Interviewer: The target is the putative NAD(P)H nitroreductase ydjA from Gammaproteobacteria: MAFFVIEGEGRERFSAILEQGAIAAGSDDKAIDKARNAPFRAPLIITVVAKCEENHKVPRWEQEMSAGCAVMAMQMAAVAQGFGGIWRSGALTESPVVREAFGCREQDKIVGFLYLGTPQLKASTSINVPDPTPFVTYF

The starting nanobody, numbered sequentially along its chain, is: QVQLQESGGGLVQPGGSLRLSCAASGSSISSNPVGWYRQPPGKQREWVATITSSGYTIYADSVKGRFAISRDNAKNTVYLQMNDLKPEDTAVYYCNAFTITPHSWGQGTQVTVSS

This is the structural model for those sequences.
Amino acid sequence: MAFFVIEGEGRERFSAILEQGAIAAGSDDKAIDKARNAPFRAPLIITVVAKCEENHKVPRWEQEMSAGCAVMAMQMAAVAQGFGGIWRSGALTESPVVREAFGCREQDKIVGFLYLGTPQLKASTSINVPDPTPFVTYF
Amino acid sequence: QVQLQESGGGLVQPGGSLRLSCAASGSSISSNPVGWYRQPPGKQREWVATITSSGYTIYADSVKGRFAISRDNAKNTVYLQMNDLKPEDTAVYYCNAFTITPHSWGQGTQVTVSS
Repeated sequence: MAFFVIEGEGRERFSAILEQGAIAAGSDDKAIDKARNAPFRAPLIITVVAKCEENHKVPRWEQEMSAGCAVMAMQMAAVAQGFGGIWRSGALTESPVVREAFGCREQDKIVGFLYLGTPQLKASTSINVPDPTPFVTYF
Repeated sequence: QVQLQESGGGLVQPGGSLRLSCAASGSSISSNPVGWYRQPPGKQREWVATITSSGYTIYADSVKGRFAISRDNAKNTVYLQMNDLKPEDTAVYYCNAFTITPHSWGQGTQVTVSS
């Protein structure tokens, strides 16, 4: 898998890439503006790409899941160090413009953009912890 | 590292034509989308047109039907054919390759449309 560390002036290049992805998708002006501004919401962004190998021992979906696990591990590590992280995905990860900008081959997948920074809490925020019981089966 | 050099600008009368070139060096841009931008006097830089590596083209509404973007990957070059030029097309024109690889804006090429 590949990790692209985006910071400083790299965020301006990423902004132009996302903007063009939104334009190519036929998005409205509001969505294009949102895409252009997204990289400036955090000082650090990590793009994670599953560089999938066409071999029979490890199927593509396991390689993609492995890259997703890396994103989650990095997000948990950032939280453990007192930072915040937001894993972003969606249609722009599938944009030919965005994929080409990150050097993706046809078999490769952008599993997400991890936005990292210092948490900025404006008001009290609570996290509802759902009851896990309906989702658990014992053998 | 990619270096981009714009050329082909000049002074032209309304209704005239110019062809701009964006020559890349340092590395190939054949696998990247490339866009043209312009900065009118006293205004912010604005997007004009984009061409993908496969040759799909996208235009800003203000230039659609008058401008045509094309690429010659063998020459590592992208072109902007500008027809039916109007005074509001007066600007410094820049190209940009959409890649995460570090690069700087070039100096651009001045286009002036004046009667």

Designer: All structures and binding outcomes here are predictions, with no experimental measurements behind them.

Interviewer: First step, P33L in the nanobody's CDR1: keep or toss?

Designer: Toss; predicted binding worsens sharply. P33 rests against the target's V97 and E100, while the leucine variant has no reliable pose. Leucine may be too bulky there.

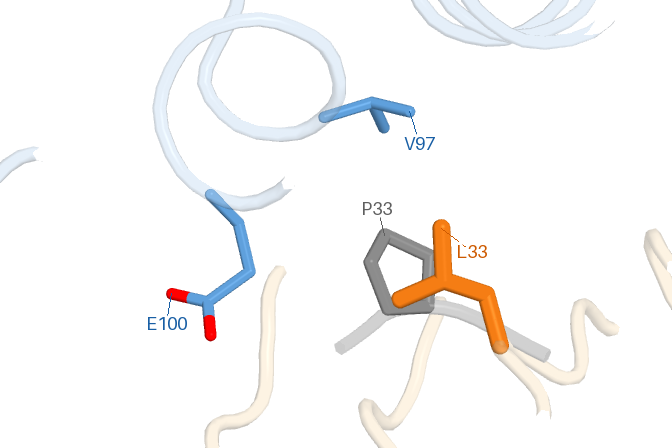
P33L beside the target's V97 and E100, with the old side chain gray, the new one orange and target residues blue. Each close-up shows one of several predicted models, with close polar atoms joined by dashes; the text counts only contacts that most of the models share.

Interviewer: Is S31G, also in CDR1, likely to hurt the interaction?

Designer: No, predicted binding stays about the same. Serine and glycine both just graze the target's E100, so the hydroxyl seems to contribute little. The template, our best design so far, remains the starting sequence.

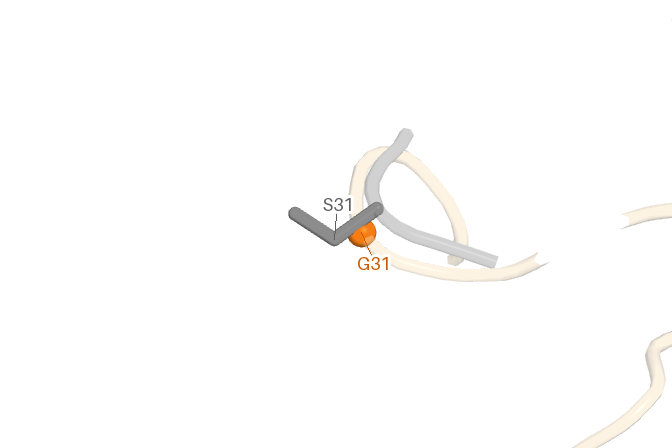
S31G, with no target residue near enough to draw.

Interviewer: So if I introduce T99N in CDR3, does binding go down?

Designer: Yes, it is predicted to drop steeply, and no convincing pose emerges. T99 only brushes the target's R13, I17 and A101, so lost contacts hardly explain this. Its compact, branched side chain may help shape the loop.

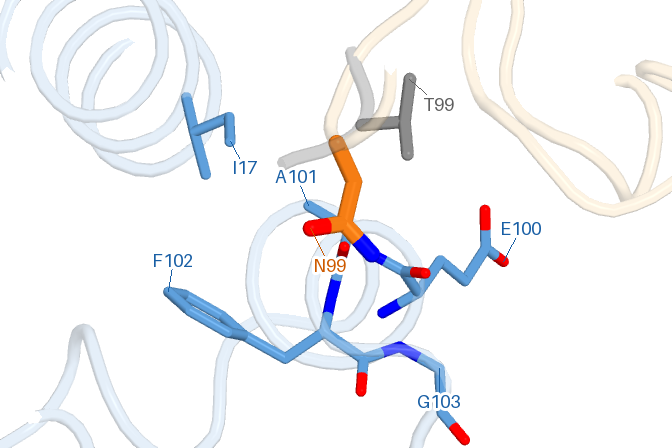
T99N overlaid on the template's pose, with the target's I17, E100, A101, F102 and G103.

Interviewer: Does P102D, further along CDR3, weaken binding?

Designer: Yes, in the prediction it does. Proline lies against the target's R13, whereas aspartate hardly reaches it and forms no salt bridge despite the opposite charge. The nanobody's I100 picks up the target's I17, but that apparently doesn't compensate.

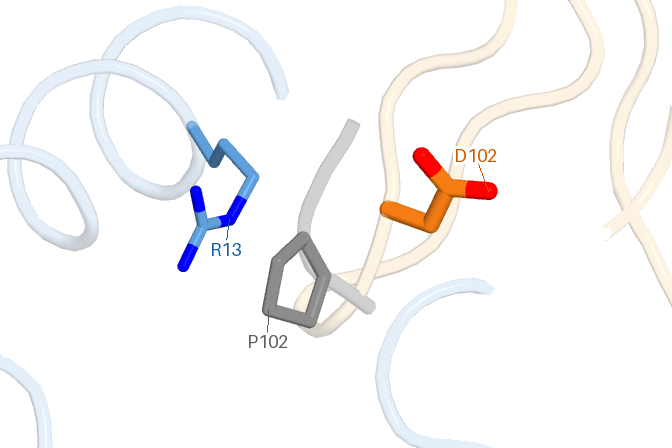
P102D next to the target's R13.

Interviewer: Does T99Y do anything to binding at all?

Designer: Yes, it greatly weakens predicted binding. Threonine's light contacts again give way to an uncertain pose. With both an amide and a large ring faring badly, I infer that this position depends on threonine's particular shape.

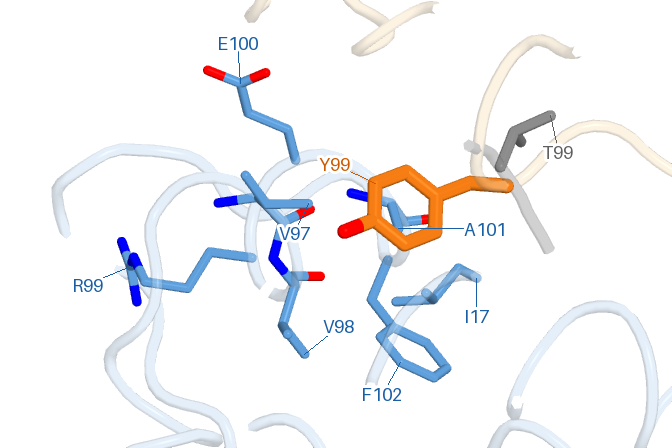
T99Y overlaid on the template's pose, with the target's I17 and V97 through F102.

Interviewer: True or false: P102L would boost affinity.

Designer: False; predicted affinity goes down. Like aspartate, leucine loses most of proline's contact with the target's R13, even as the nanobody's I100 gains the target's I17. Hydrophobicity alone seems no substitute for proline's rigid ring in this template.

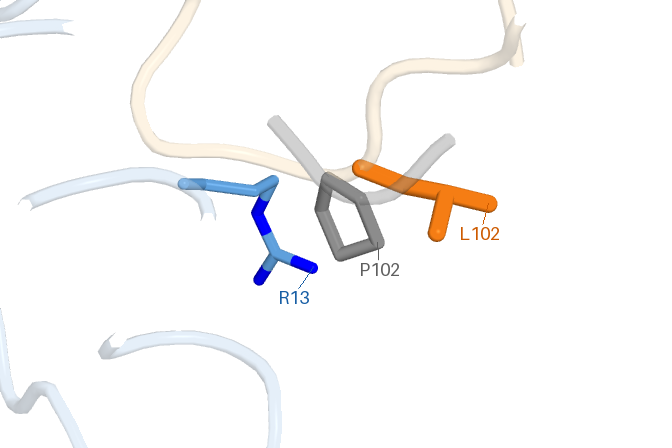
P102L next to the target's R13.

Interviewer: T101Y in CDR3: keep or toss?

Designer: Keep; predicted binding improves, and this becomes the template. Threonine merely skims the target's R13, while tyrosine settles against F4 on a target strand, plausibly a favorable meeting of aromatic rings. The nanobody's I100 also gains the target's I17, but the two losing edits at 102 share that, so it is unlikely to be the whole reason.

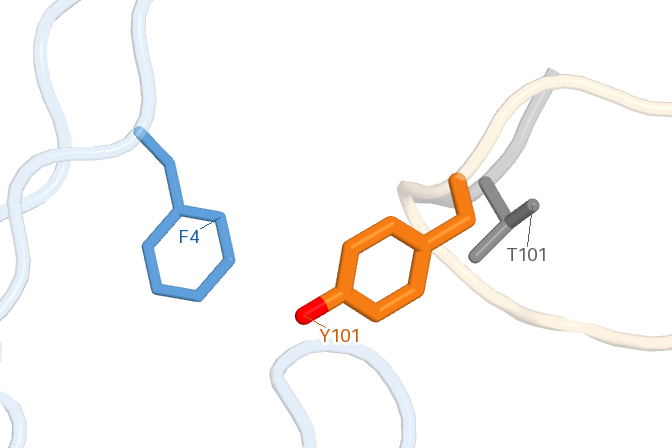
T101Y with the target's F4.

Interviewer: Is S54R in CDR2 likely to hurt?

Designer: Yes, it is predicted to hurt, so S54 stays. Serine has no lasting target contact, and arginine forms a salt bridge with the target's loop residue E106. The contacts don't explain the loss, though an exposed salt bridge often repays little of the cost of immobilizing a long side chain.

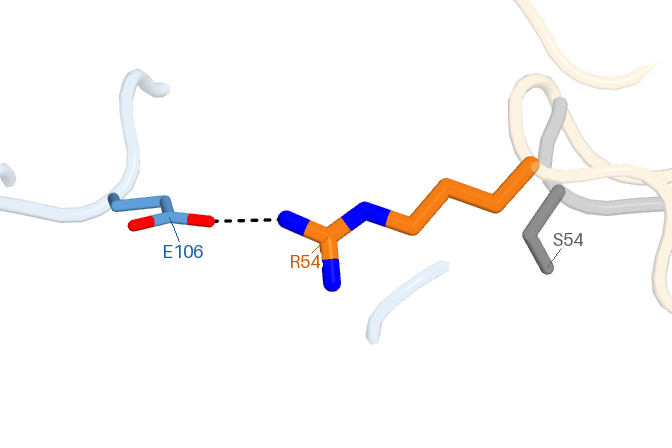
S54R with the target's E106.

Interviewer: If I introduce P102Q, does binding go down?

Designer: Yes, modelled binding falls a long way, so proline stays. Glutamine has only a glancing contact with the target's R13. The nanobody's framework residues Y37 and W47 gain hydrogen bonds to the target's Q20, but its F98 comes off the target's A16, which suggests a shift in how it sits.

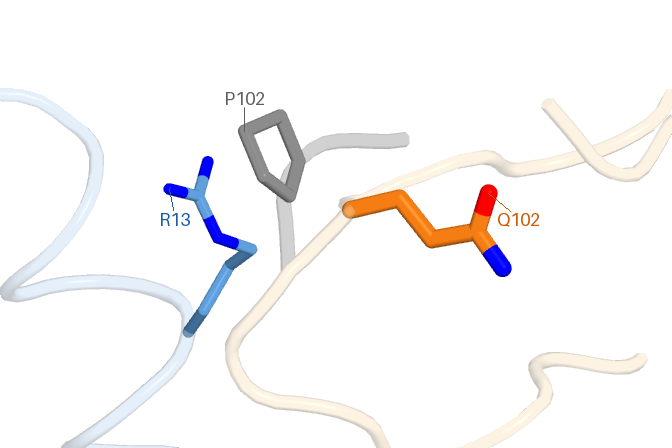
P102Q next to the target's R13.

Interviewer: Does I100W in CDR3 weaken binding?

Designer: Yes, severely, by prediction. Isoleucine nestles among the target's F4, I6, F14, I17 and F102, and its backbone hydrogen-bonds to the target's R13 and A101. Tryptophan retains only F4, F102 and the A101 bond, probably because it is too large to seat in this hydrophobic pocket. A new bond from the nanobody's W47 to the target's Q20 doesn't rescue it.

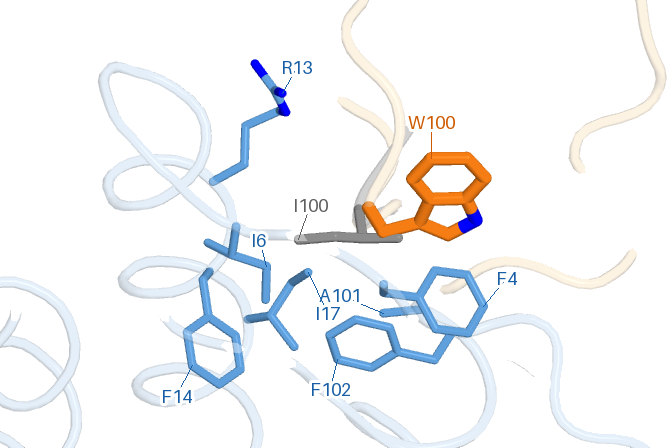
I100W among the target's F4, I6, R13, F14, I17, A101 and F102.

Interviewer: Does I58Y in CDR2 do anything to binding?

Designer: Yes, it strengthens predicted binding and joins T101Y in the template. Isoleucine contacts just the target's A24. Tyrosine keeps that, adds I23 and V97, and hydrogen-bonds to Q20. The broad ring appears to span two target helices where isoleucine reaches only one.

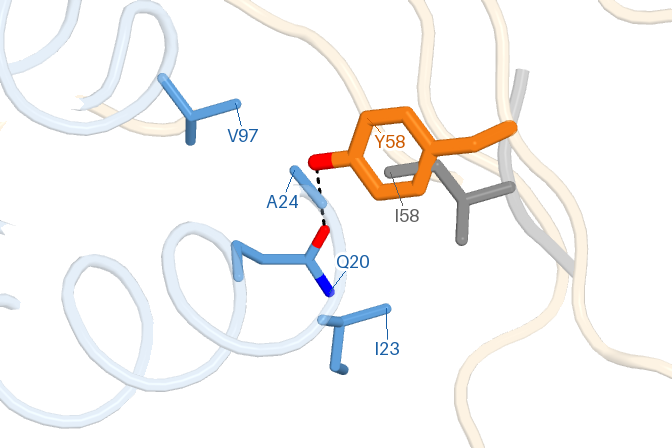
I58Y with the target's Q20, I23, A24 and V97.

Interviewer: True or false: F98L in CDR3 would boost affinity.

Designer: True, computed affinity goes up, and L98 enters the template. Phenylalanine leans on the target's A16 and Q20; leucine holds both and adds I17. A smaller, branched side chain probably follows this helix surface more closely than a flat ring can.

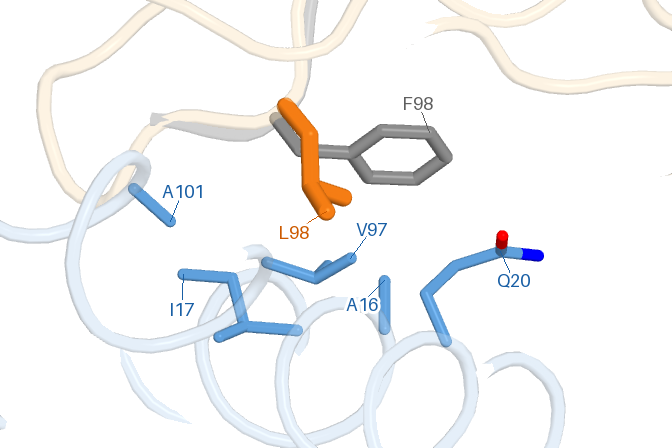
F98L with the target's A16, I17, Q20, V97 and A101.

Interviewer: The nanobody's I100A: keep or toss?

Designer: Toss; predicted binding is far worse. Alanine keeps the target's F4 and F102 and the backbone bond with A101, but loses I6, F14, I17 and the bond to R13. The nanobody's Y58 also lets go of the target's Q20 and V97. Alanine seems to underfill the pocket that tryptophan overfills.

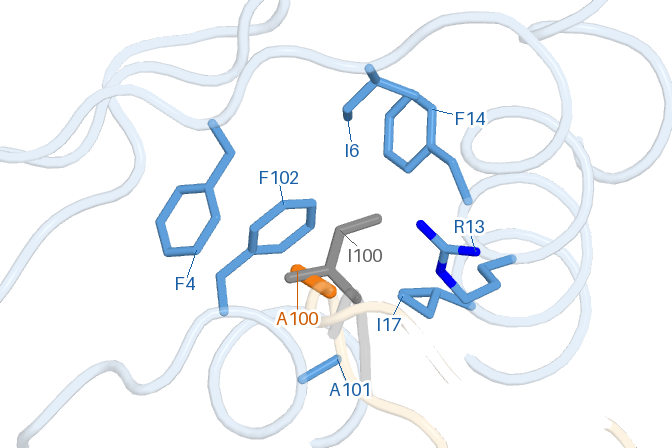
I100A among the target's F4, I6, R13, F14, I17, A101 and F102.

Interviewer: Is S54R likely to hurt on the present template?

Designer: Yes, predicted binding again declines, and serine stays. Either residue just brushes the target's E100, and this time there is no salt bridge. Meanwhile the nanobody's Y58 loses the target's Q20, I23 and V97, so arginine may disturb how CDR2 sits.

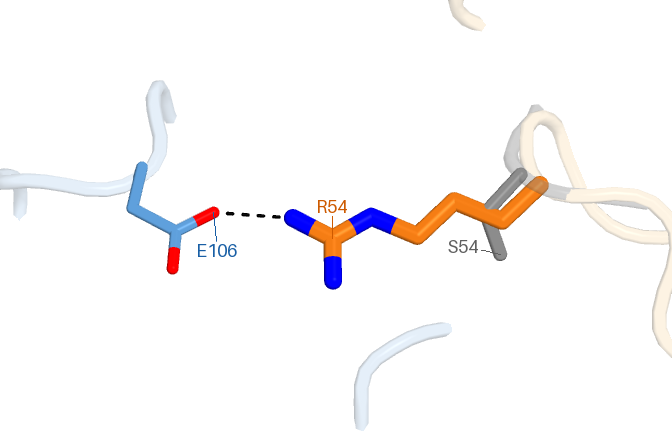
S54R on the updated template, with the target's E106.

Interviewer: If I introduce P33N, Y58F and P102Q together, does binding go down?

Designer: No, it is predicted to go up, and all three enter the template. N33 trades proline's packing on the target's V97 and E100 for a hydrogen bond to the V97 backbone. F58, lacking a hydroxyl, gives up the target's Q20 and also I23, keeps A24 and V97, and adds P96. Q102 again scarcely meets the target's R13.

The neighbors rearrange too. The target's Q20 loses the nanobody's T50 and W47 but gains a hydrogen bond from Y37, while W47 reaches the target's A24 and T52 its P96.

No single edit can take the credit. P102Q alone does badly on an earlier template, so it may be tolerated in this setting, or its cost may simply be outweighed.

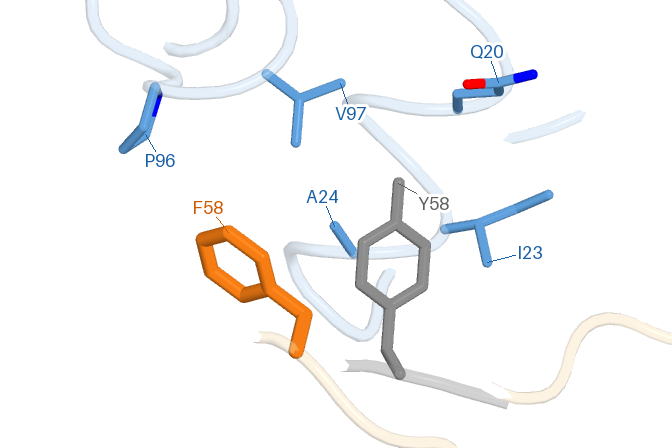
Y58F with the target's Q20, I23, A24, P96 and V97.

Interviewer: Does Y56R in CDR2 weaken binding?

Designer: No, predicted binding looks about unchanged, so the template keeps tyrosine. Both side chains lie against the target's P96, with arginine's long carbon stem presumably standing in for the ring.

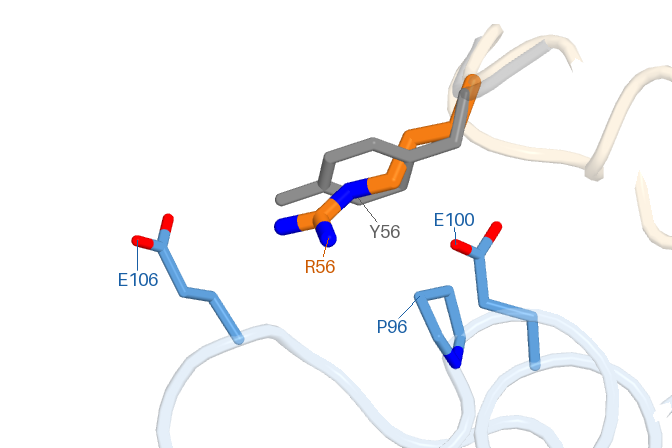
Y56R with the target's P96, E100 and E106.

Interviewer: Which design comes out best overall?

Designer: The one carrying P33N, I58F, F98L, T101Y and P102Q. It is predicted to bind far better than the start, with a confidently modelled interface. Its sequence is: QVQLQESGGGLVQPGGSLRLSCAASGSSISSNNVGWYRQPPGKQREWVATITSSGYTFYADSVKGRFAISRDNAKNTVYLQMNDLKPEDTAVYYCNALTIYQHSWGQGTQVTVSS

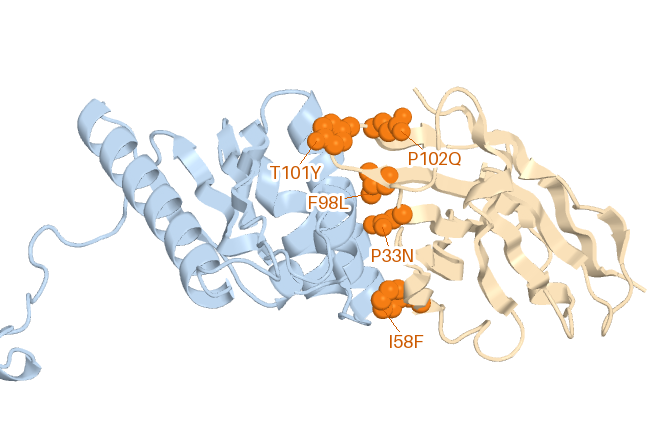
The whole final complex, with the target pale blue, the nanobody pale orange and side chains that differ from the start as orange spheres.

Interviewer: What does this target want from a binder?

Designer: The predictions favor a medium-sized, branched hydrophobic anchor at nanobody position 100. Isoleucine fills the pocket formed by the target's F4, I6, F14, I17 and F102, with its backbone bonded to R13 and A101. Nearby, they favor leucine at 98 against the target's A16, I17 and Q20, and threonine at 99. Tyrosine at 101 helps when introduced, although its contact with the target's F4 is not among the final design's main ones.

At nanobody position 58, they favor an aromatic ring across the target's A24 and V97, with W47 alongside on the target's I23 and A24. Polar groups complete the modelled interface: the nanobody's Y37 and N96 hydrogen-bond to the target's Q20, its N33 to the V97 backbone, and its T52, S53 and S54 to the target's E100. Nanobody H103 rests on the target's R13, while positions 31 and 56 accept the substitutions tried.

The predictions argue against tryptophan or alanine at nanobody position 100, asparagine or tyrosine at 99, leucine at 33 and arginine at 54. They also discourage replacing P102 on its own, since glutamine there comes out ahead only in combination with other edits.